The problem at this site is one of mixed chemistry. The target, a Nif11 domain-containing protein from Lentisphaerota, presents helices on which methionine, valine and leucine lie beside acidic side chains, so an antibody Fv has to cover a greasy surface while accommodating the charges at its edge.

Target sequence: MSAEIARAFCVRMMTDEDFRAALAGVRETAEIDKIMADEKYSFTKDDLNKVVGEVVGHKLEEGELEKLVCGFYEEQMASGNPDACKVVVEWIRNLK

Starting Fv: VH: EVQLQESGAELMKPGASVKISCKATGYTYRFYAVEWIKQRPGHSLEWIGEIYLYFGTIYYNEKVKGKVTFTADASSNTAYMQLSSLTSEDSAVYYCARTFMVIDYWGQGTTLTVSS VL: DIELTQSPATLSVTPGDSVSLSCRASQSIKNRLHWYQQKSHESPRLLIKYASKLESGIPSRFSGSGSGTDFTLSINSVETEDFGVYFCQQKRNNLVTFGGGTKLDIK

Here is the predicted structure of the unmutated complex.
Amino acid sequence: MSAEIARAFCVRMMTDEDFRAALAGVRETAEIDKIMADEKYSFTKDDLNKVVGEVVGHKLEEGELEKLVCGFYEEQMASGNPDACKVVVEWIRNLK
Amino acid sequence: EVQLQESGAELMKPGASVKISCKATGYTYRFYAVEWIKQRPGHSLEWIGEIYLYFGTIYYNEKVKGKVTFTADASSNTAYMQLSSLTSEDSAVYYCARTFMVIDYWGQGTTLTVSS
Amino acid sequence: DIELTQSPATLSVTPGDSVSLSCRASQSIKNRLHWYQQKSHESPRLLIKYASKLESGIPSRFSGSGSGTDFTLSINSVETEDFGVYFCQQKRNNLVTFGGGTKLDIK
Repeated sequence: MSAEIARAFCVRMMTDEDFRAALAGVRETAEIDKIMADEKYSFTKDDLNKVVGEVVGHKLEEGELEKLVCGFYEEQMASGNPDACKVVVEWIRNLK
Repeated sequence: EVQLQESGAELMKPGASVKISCKATGYTYRFYAVEWIKQRPGHSLEWIGEIYLYFGTIYYNEKVKGKVTFTADASSNTAYMQLSSLTSEDSAVYYCARTFMVIDYWGQGTTLTVSS
Repeated sequence: DIELTQSPATLSVTPGDSVSLSCRASQSIKNRLHWYQQKSHESPRLLIKYASKLESGIPSRFSGSGSGTDFTLSINSVETEDFGVYFCQQKRNNLVTFGGGTKLDIK
């Protein structure tokens, strides 16, 4: 149930540029928590690690999830915003 | 470098089914979709749909529901598109293409000819 | 659904001319418009992403501009290898749309 919600979140991150921009455009992680609640994305860090680990074909190492998430912001970082994924990465680190 | 290799040209009769493959090589990152795109002679590109190979998520263009089925074999990095109940309107070149946020690599195209 | 309208349908030019191709979206797509070139008997290839970002390996005579609904692909000093069909493309709400294409022909 929550693992399926985490899978839906991963697909949303891959497919929805507006959603990615909304997550990266906030100032602090509490604003991301509100976006997740409004979108009904309720899952744990373990759910997310499991789903992503299945896709990449191995158990995720420390810091690997954060690097993968920043991959979605590669163009913004290359275009003069090196901190484009900063708040999203902080949110992932604090995810329970 | 990423390369997409499609299966070879097909000559089919009306009413038959065909399965076209698209194998990706030269890339190990798994967060991408395979797009399927139709181009009839003298026409623009028509998006058929996409499959997120490793997630298994599929989106079809609503106009082709019931005609097209996507499948994938993640272990071989191969996506498949099956077209059913073929008619002459299905005669076209079919491209697969890869998307990681932007469609950046295209297969060589598979020519499908449906004639009686 | 978002529609993309390209104009003109055909543009006849002499090598060395500079040209602009138009793509108009039926509603705002911000900067999420991409341009592709398709030469005769070839697959499309990506030229410009996000309205104005030149793809690696594409000659600098190509440039893109616009945002919202109106986008332009410009070719400064057309070369003989540039003749072919140009498509604009967008993706929103899990739906991909291509424009009808602009054919760039030799005069």

All structures and binding effects here are computed, not measured. Binder residues are marked HC or LC for heavy or light chain and numbered sequentially along each; unmarked residues are the target's.

The first candidate changes LC arginine 32 and LC tyrosine 50 to leucine, and its affinity is estimated to be lower than that of the starting design. LC Arg32 forms salt bridges with Glu17 and Asp18, and LC Tyr50 hydrogen-bonds to Glu17. Leucine can do neither, which may explain the loss, but the variant has no reliable docked structure to inspect.

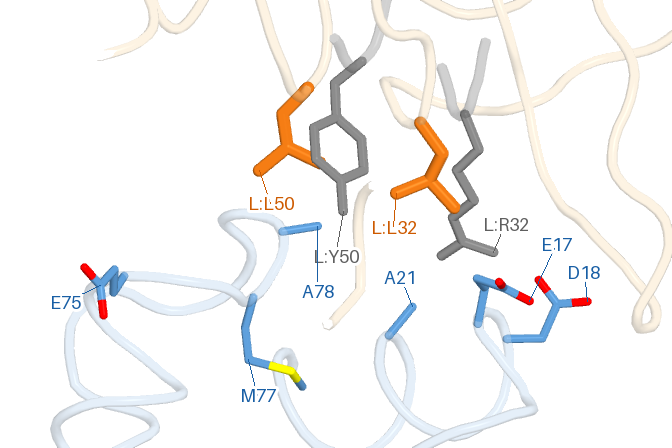
LC arginine 32 and tyrosine 50 to leucine, with old side chains gray, new ones orange, and target residues including Glu17, Asp18 and Glu75 blue. Only one of the repeated predictions is pictured each time, with dashes for its possible hydrogen bonds; the discussion ignores those that don't recur across predictions.

With HC arginine 30 to serine and HC phenylalanine 31 to leucine, predicted binding holds. The serine gives up the arginine's hydrogen bond to the Val55 backbone, and the leucine keeps Met14 and Val55 but loses Val56 and Leu68. New packing by HC Tyr54 on Glu54 and Val55 may compensate. The starting design stays.

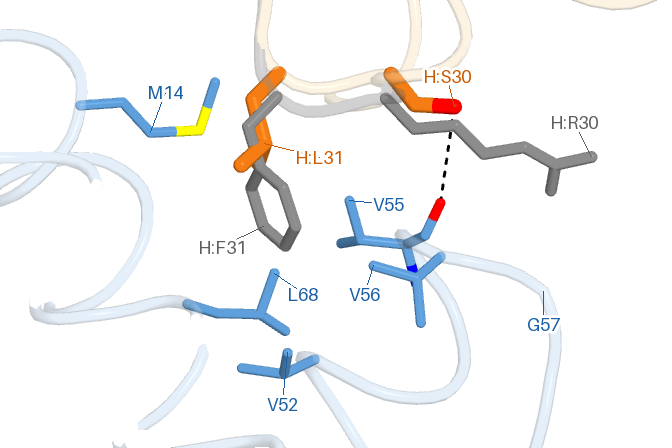
HC arginine 30 to serine and phenylalanine 31 to leucine, near Met14, Val55, Val56 and Leu68.

HC tyrosine 29 to asparagine greatly boosts predicted binding and becomes the best design so far. The contacts do not explain why: the tyrosine only grazes Leu68, the asparagine has no stable partner, and LC Arg32 loses its salt bridge to Glu17. Perhaps the loop settles more easily without the ring.

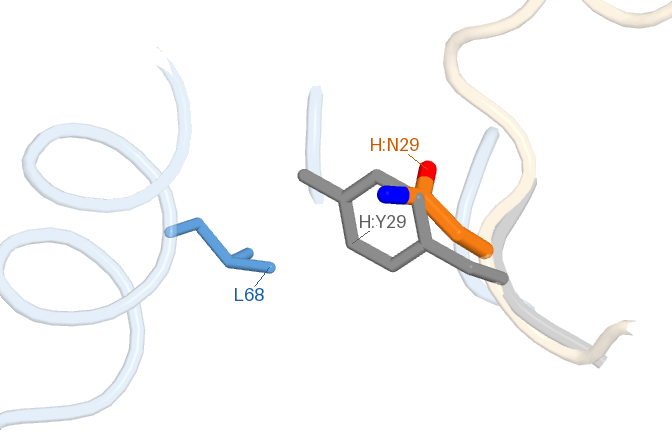
HC tyrosine 29 to asparagine, beside Leu68.

LC arginine 92 to tyrosine with LC asparagine 94 to threonine is modelled as weaker than the best design so far. The threonine packs more closely on Thr15, but the tyrosine trades a salt bridge with Asp18 for a neutral hydrogen bond, possibly a poor exchange on an acidic surface.

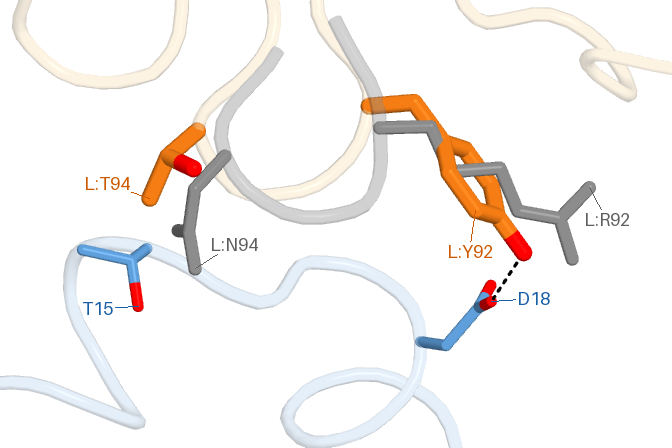
LC arginine 92 to tyrosine and asparagine 94 to threonine, with Thr15 and Asp18.

For HC tyrosine 54 to phenylalanine with LC arginine 32 to isoleucine, estimated affinity is close to that of the best design so far, which is retained. Either ring only brushes Arg7 and Val55. The isoleucine still packs on Glu17 but loses the salt bridge to Asp18, so that charge pair appears dispensable here.

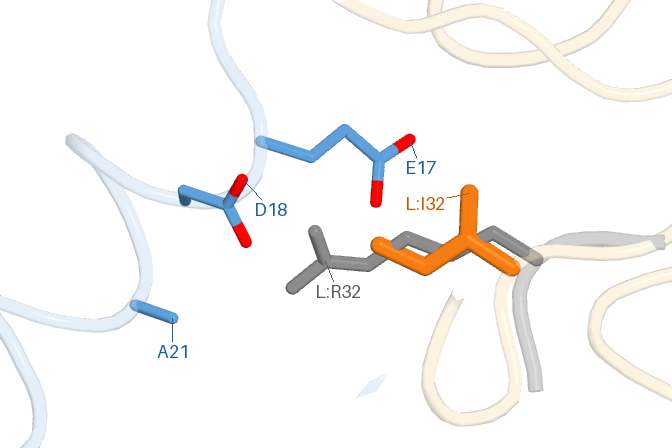
LC arginine 32 to isoleucine, with Glu17, Asp18 and Ala21.

When HC tyrosine 59 becomes glutamate and LC tyrosine 50 becomes glutamine, predicted binding worsens sharply. The glutamate loses a light touch on Val11 and Thr15, while the glutamine gives up the hydrogen bond to Glu17 and most of the packing on Glu17 and Glu75. Either the lost LC ring or the added negative charge could be responsible.

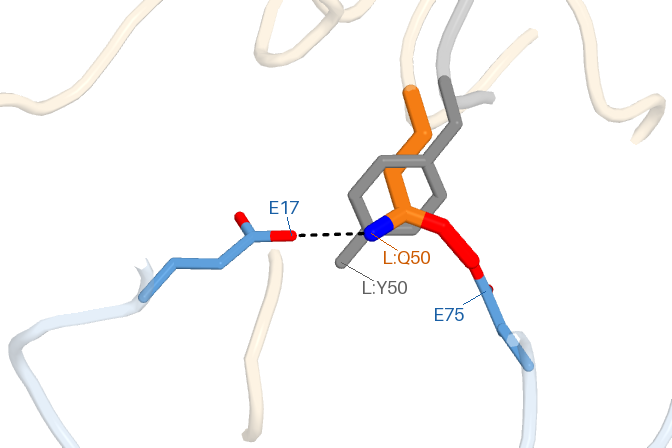
LC tyrosine 50 to glutamine, with Glu17 and Glu75.

HC tyrosine 52 to aspartate with LC lysine 53 to tyrosine greatly reduces predicted binding. The original residues pack on Met14 and Thr15 and hydrogen-bond to Ser79, respectively. A carboxylate would be a poor cover for methionine, though that is conjecture, since the variant finds no dependable binding orientation.

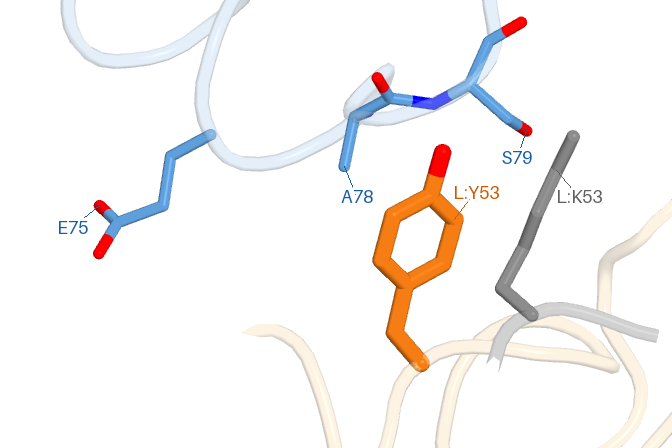
LC lysine 53 to tyrosine, with Glu75, Ala78 and Ser79.

HC arginine 30 to glycine with LC lysine 53 to arginine is computed to bind more strongly, and both substitutions are carried forward. The Fv shifts on the target. HC Gly30 hydrogen-bonds to Val55 backbone to backbone, and LC Arg53 trades the Ser79 hydrogen bond for a salt bridge with Glu74 and packing on Glu74 and Ala78. HC Asn29 now reaches Val56 and HC Phe31 reaches Val52, while the Asp18 salt bridges of LC Lys30 and LC Arg32 disappear. Glycine may allow a closer approach, but the credit cannot be divided.

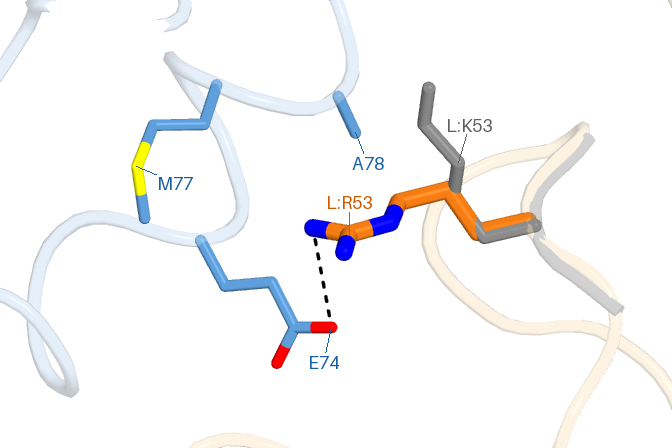
LC lysine 53 to arginine, with Glu74, Met77 and Ala78, the old binder superposed on the new pose.

With HC threonine 57 to valine and HC tyrosine 59 to histidine, estimated affinity is higher, giving a new best design so far. Valine puts a methyl in place of the hydroxyl and turns a glancing contact with Val11 into packing, a sensible match of nonpolar surfaces. The histidine makes less contact with Thr15 than the tyrosine does, and the HC Tyr54 backbone gains a hydrogen bond to Arg7. Neither substitution is tested alone.

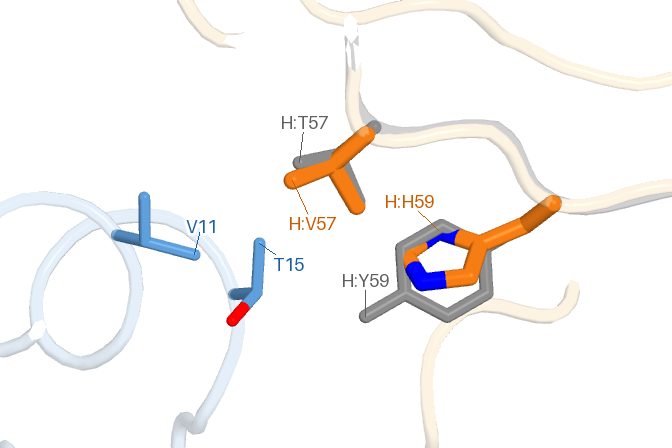
HC threonine 57 to valine and tyrosine 59 to histidine, with Val11 and Thr15.

On changing HC asparagine 29 to isoleucine and HC tyrosine 54 to glutamate, modelled binding deteriorates badly. Though more hydrophobic, the isoleucine loses the packing on Val56. The glutamate keeps the backbone bond to Arg7 but packs on Val55, where a charge is probably unwelcome.

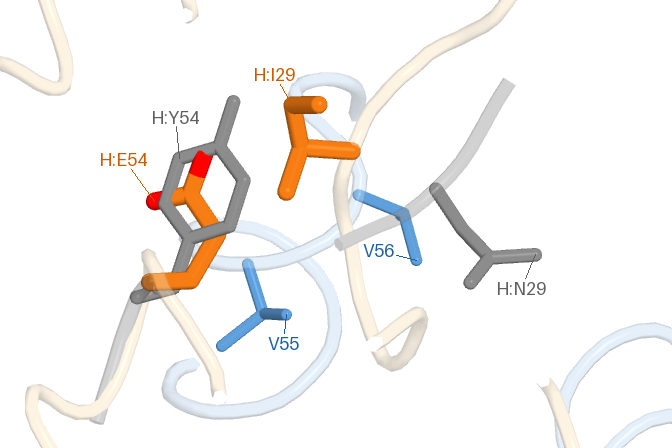
HC asparagine 29 to isoleucine and tyrosine 54 to glutamate, with Val55 and Val56.

HC tyrosine 32 to valine with LC asparagine 94 to arginine cuts predicted binding steeply. Neither new residue holds on to the target, so a faint contact with Met14 and a hydrogen bond to the Thr15 backbone both go. HC Met101 also leaves Met14, suggesting a wider loosening.

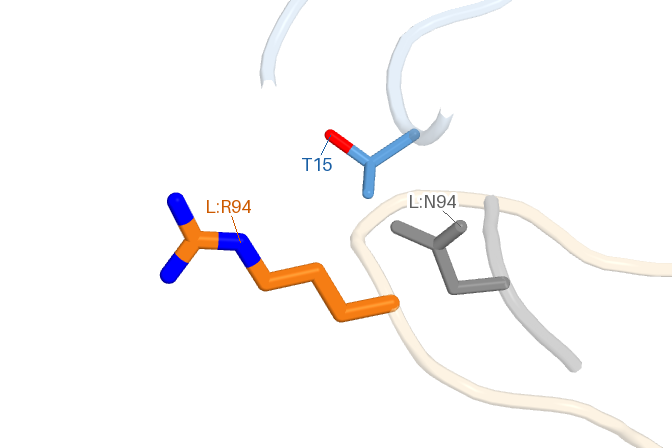
LC asparagine 94 to arginine, beside Thr15.

HC phenylalanine 31 to tyrosine with HC phenylalanine 55 to leucine is computed to be far weaker than the best design so far. The tyrosine gains Phe72 but loses Cys10 and Val52, perhaps because its hydroxyl fits poorly among nonpolar side chains. The leucine keeps Val11 and Met14 but no longer reaches Arg7, Cys10 or Val55.

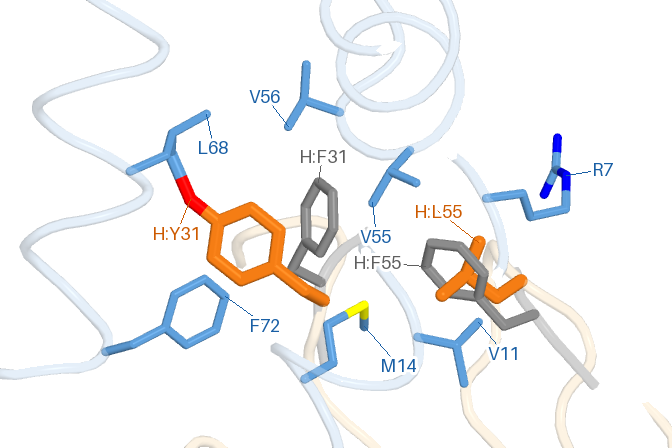
HC phenylalanine 31 to tyrosine and phenylalanine 55 to leucine, among Val11, Met14, Val55, Leu68 and Phe72.

The candidate with LC tyrosine 50 to phenylalanine and LC asparagine 93 to valine has a lower estimated affinity. Local contacts do not account for it: the ring still packs on Glu74, Glu75 and Ala78, and the valine keeps the backbone bond to Glu17 while adding packing on Thr15 and Glu17. Farther off, HC Tyr52 loses Thr15 and HC Val57 loses Val11.

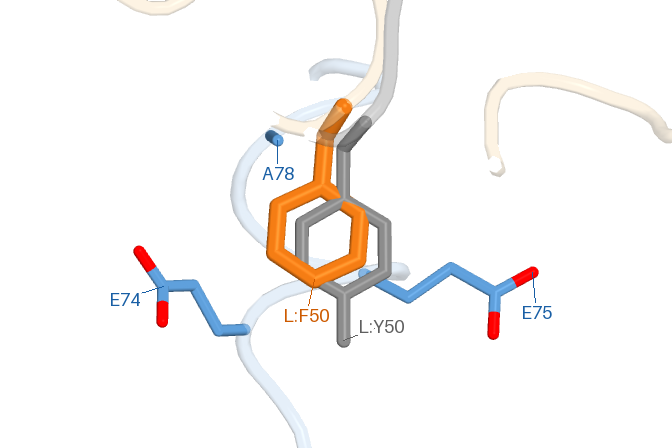
LC tyrosine 50 to phenylalanine, with Glu74, Glu75 and Ala78.

With HC threonine 28 to valine and HC asparagine 29 back to tyrosine, predicted binding worsens. Both positions lose touch with Val56, and the tyrosine packs on Leu68 while HC Phe31 loses it. The two rings may compete, consistent with the earlier gain on removing this tyrosine.

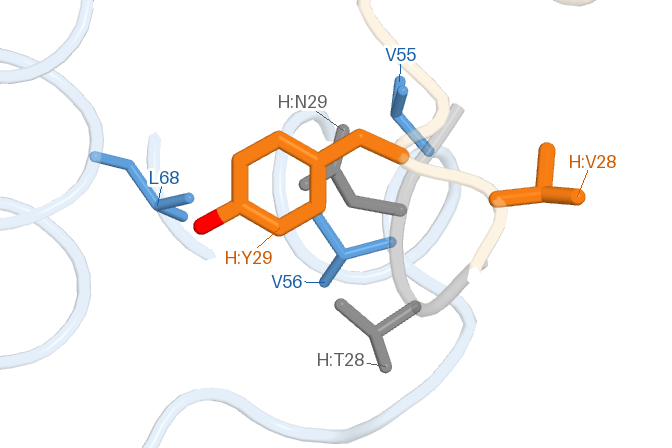
HC threonine 28 to valine and asparagine 29 to tyrosine, with Val55, Val56 and Leu68.

LC tyrosine 50 to phenylalanine, now paired with LC arginine 92 to tyrosine, reduces modelled binding. The phenylalanine again preserves its packing, and the new tyrosine lies against Glu17, which the arginine only skims. Removing a hydroxyl and a positive charge near glutamates may cost more than that adds, but each substitution has only appeared in pairs.

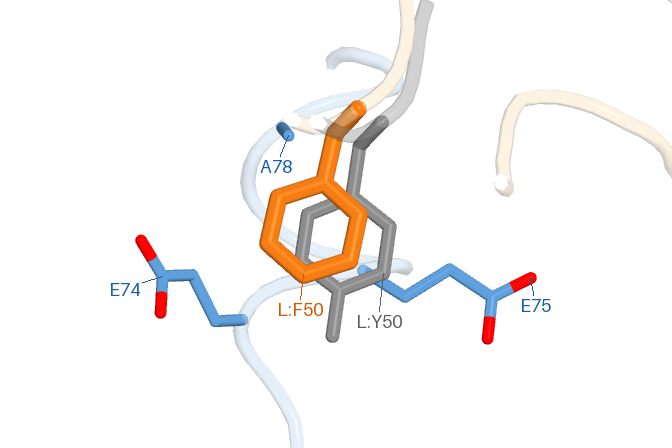
LC tyrosine 50 to phenylalanine, again with Glu74, Glu75 and Ala78.

HC phenylalanine 55 to isoleucine, on its own, is predicted to be weaker than the best design so far. Like leucine, it keeps Val11 and Met14 and loses Arg7, Cys10 and Val55. Hydrophobicity alone seems insufficient, and the breadth of the ring probably matters.

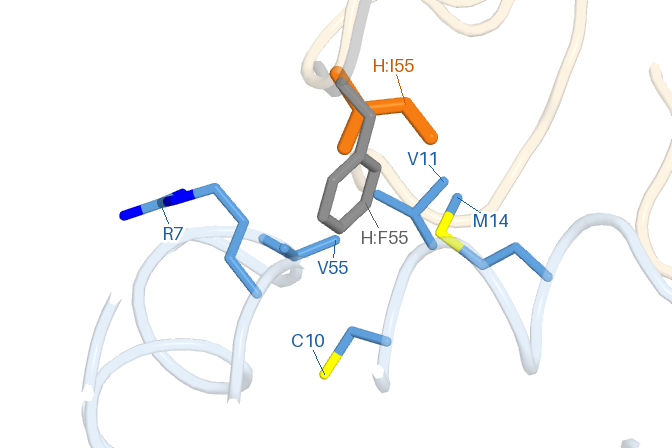
HC phenylalanine 55 to isoleucine, with Arg7, Cys10, Val11, Met14 and Val55.

The best design overall carries HC Asn29, Gly30, Val57 and His59 with LC Arg53. It has a confidently modelled interface and is predicted to bind far better than the starting Fv.

Final Fv: VH: EVQLQESGAELMKPGASVKISCKATGYTNGFYAVEWIKQRPGHSLEWIGEIYLYFGVIHYNEKVKGKVTFTADASSNTAYMQLSSLTSEDSAVYYCARTFMVIDYWGQGTTLTVSS VL: DIELTQSPATLSVTPGDSVSLSCRASQSIKNRLHWYQQKSHESPRLLIKYASRLESGIPSRFSGSGSGTDFTLSINSVETEDFGVYFCQQKRNNLVTFGGGTKLDIK

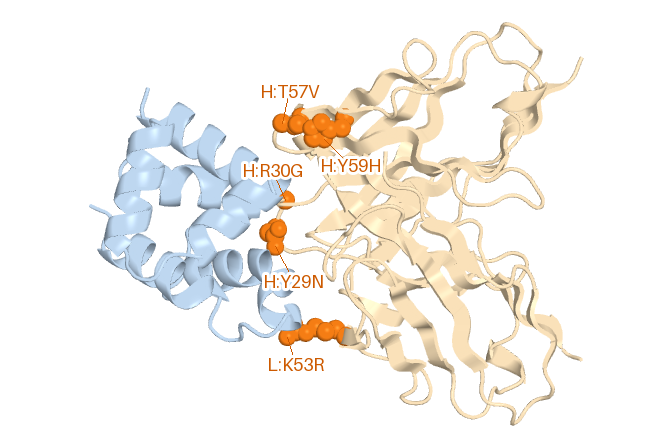
The final complex, target pale blue and binder pale orange, with side chains that differ from the start as orange spheres.

The predictions favor a heavy chain that covers the nonpolar patch around Val11, Met14, Val55, Leu68 and Phe72. Phenylalanine at HC 55 has the most direct support, joined by HC Phe31, Tyr52 and Val57, with HC Phe100 and Met101 packing in place though never varied. Asparagine at HC 29 and glycine at HC 30 suit the close approach to Val55 and Val56. Along the acidic edge, the predictions favor positive side chains at LC 53, 49 and 32 facing Glu74, Glu75 and Glu17, tyrosine at LC 50, and asparagine at LC 94 for the Thr15 backbone, although the charge at LC 32 proved replaceable in an earlier pose. They argue against tyrosine at HC 29 and aliphatic residues at HC 55 and, less firmly because those substitutions came in pairs, against carboxylates at HC 52, 54 or 59 and the loss of LC Tyr50 or LC Arg92.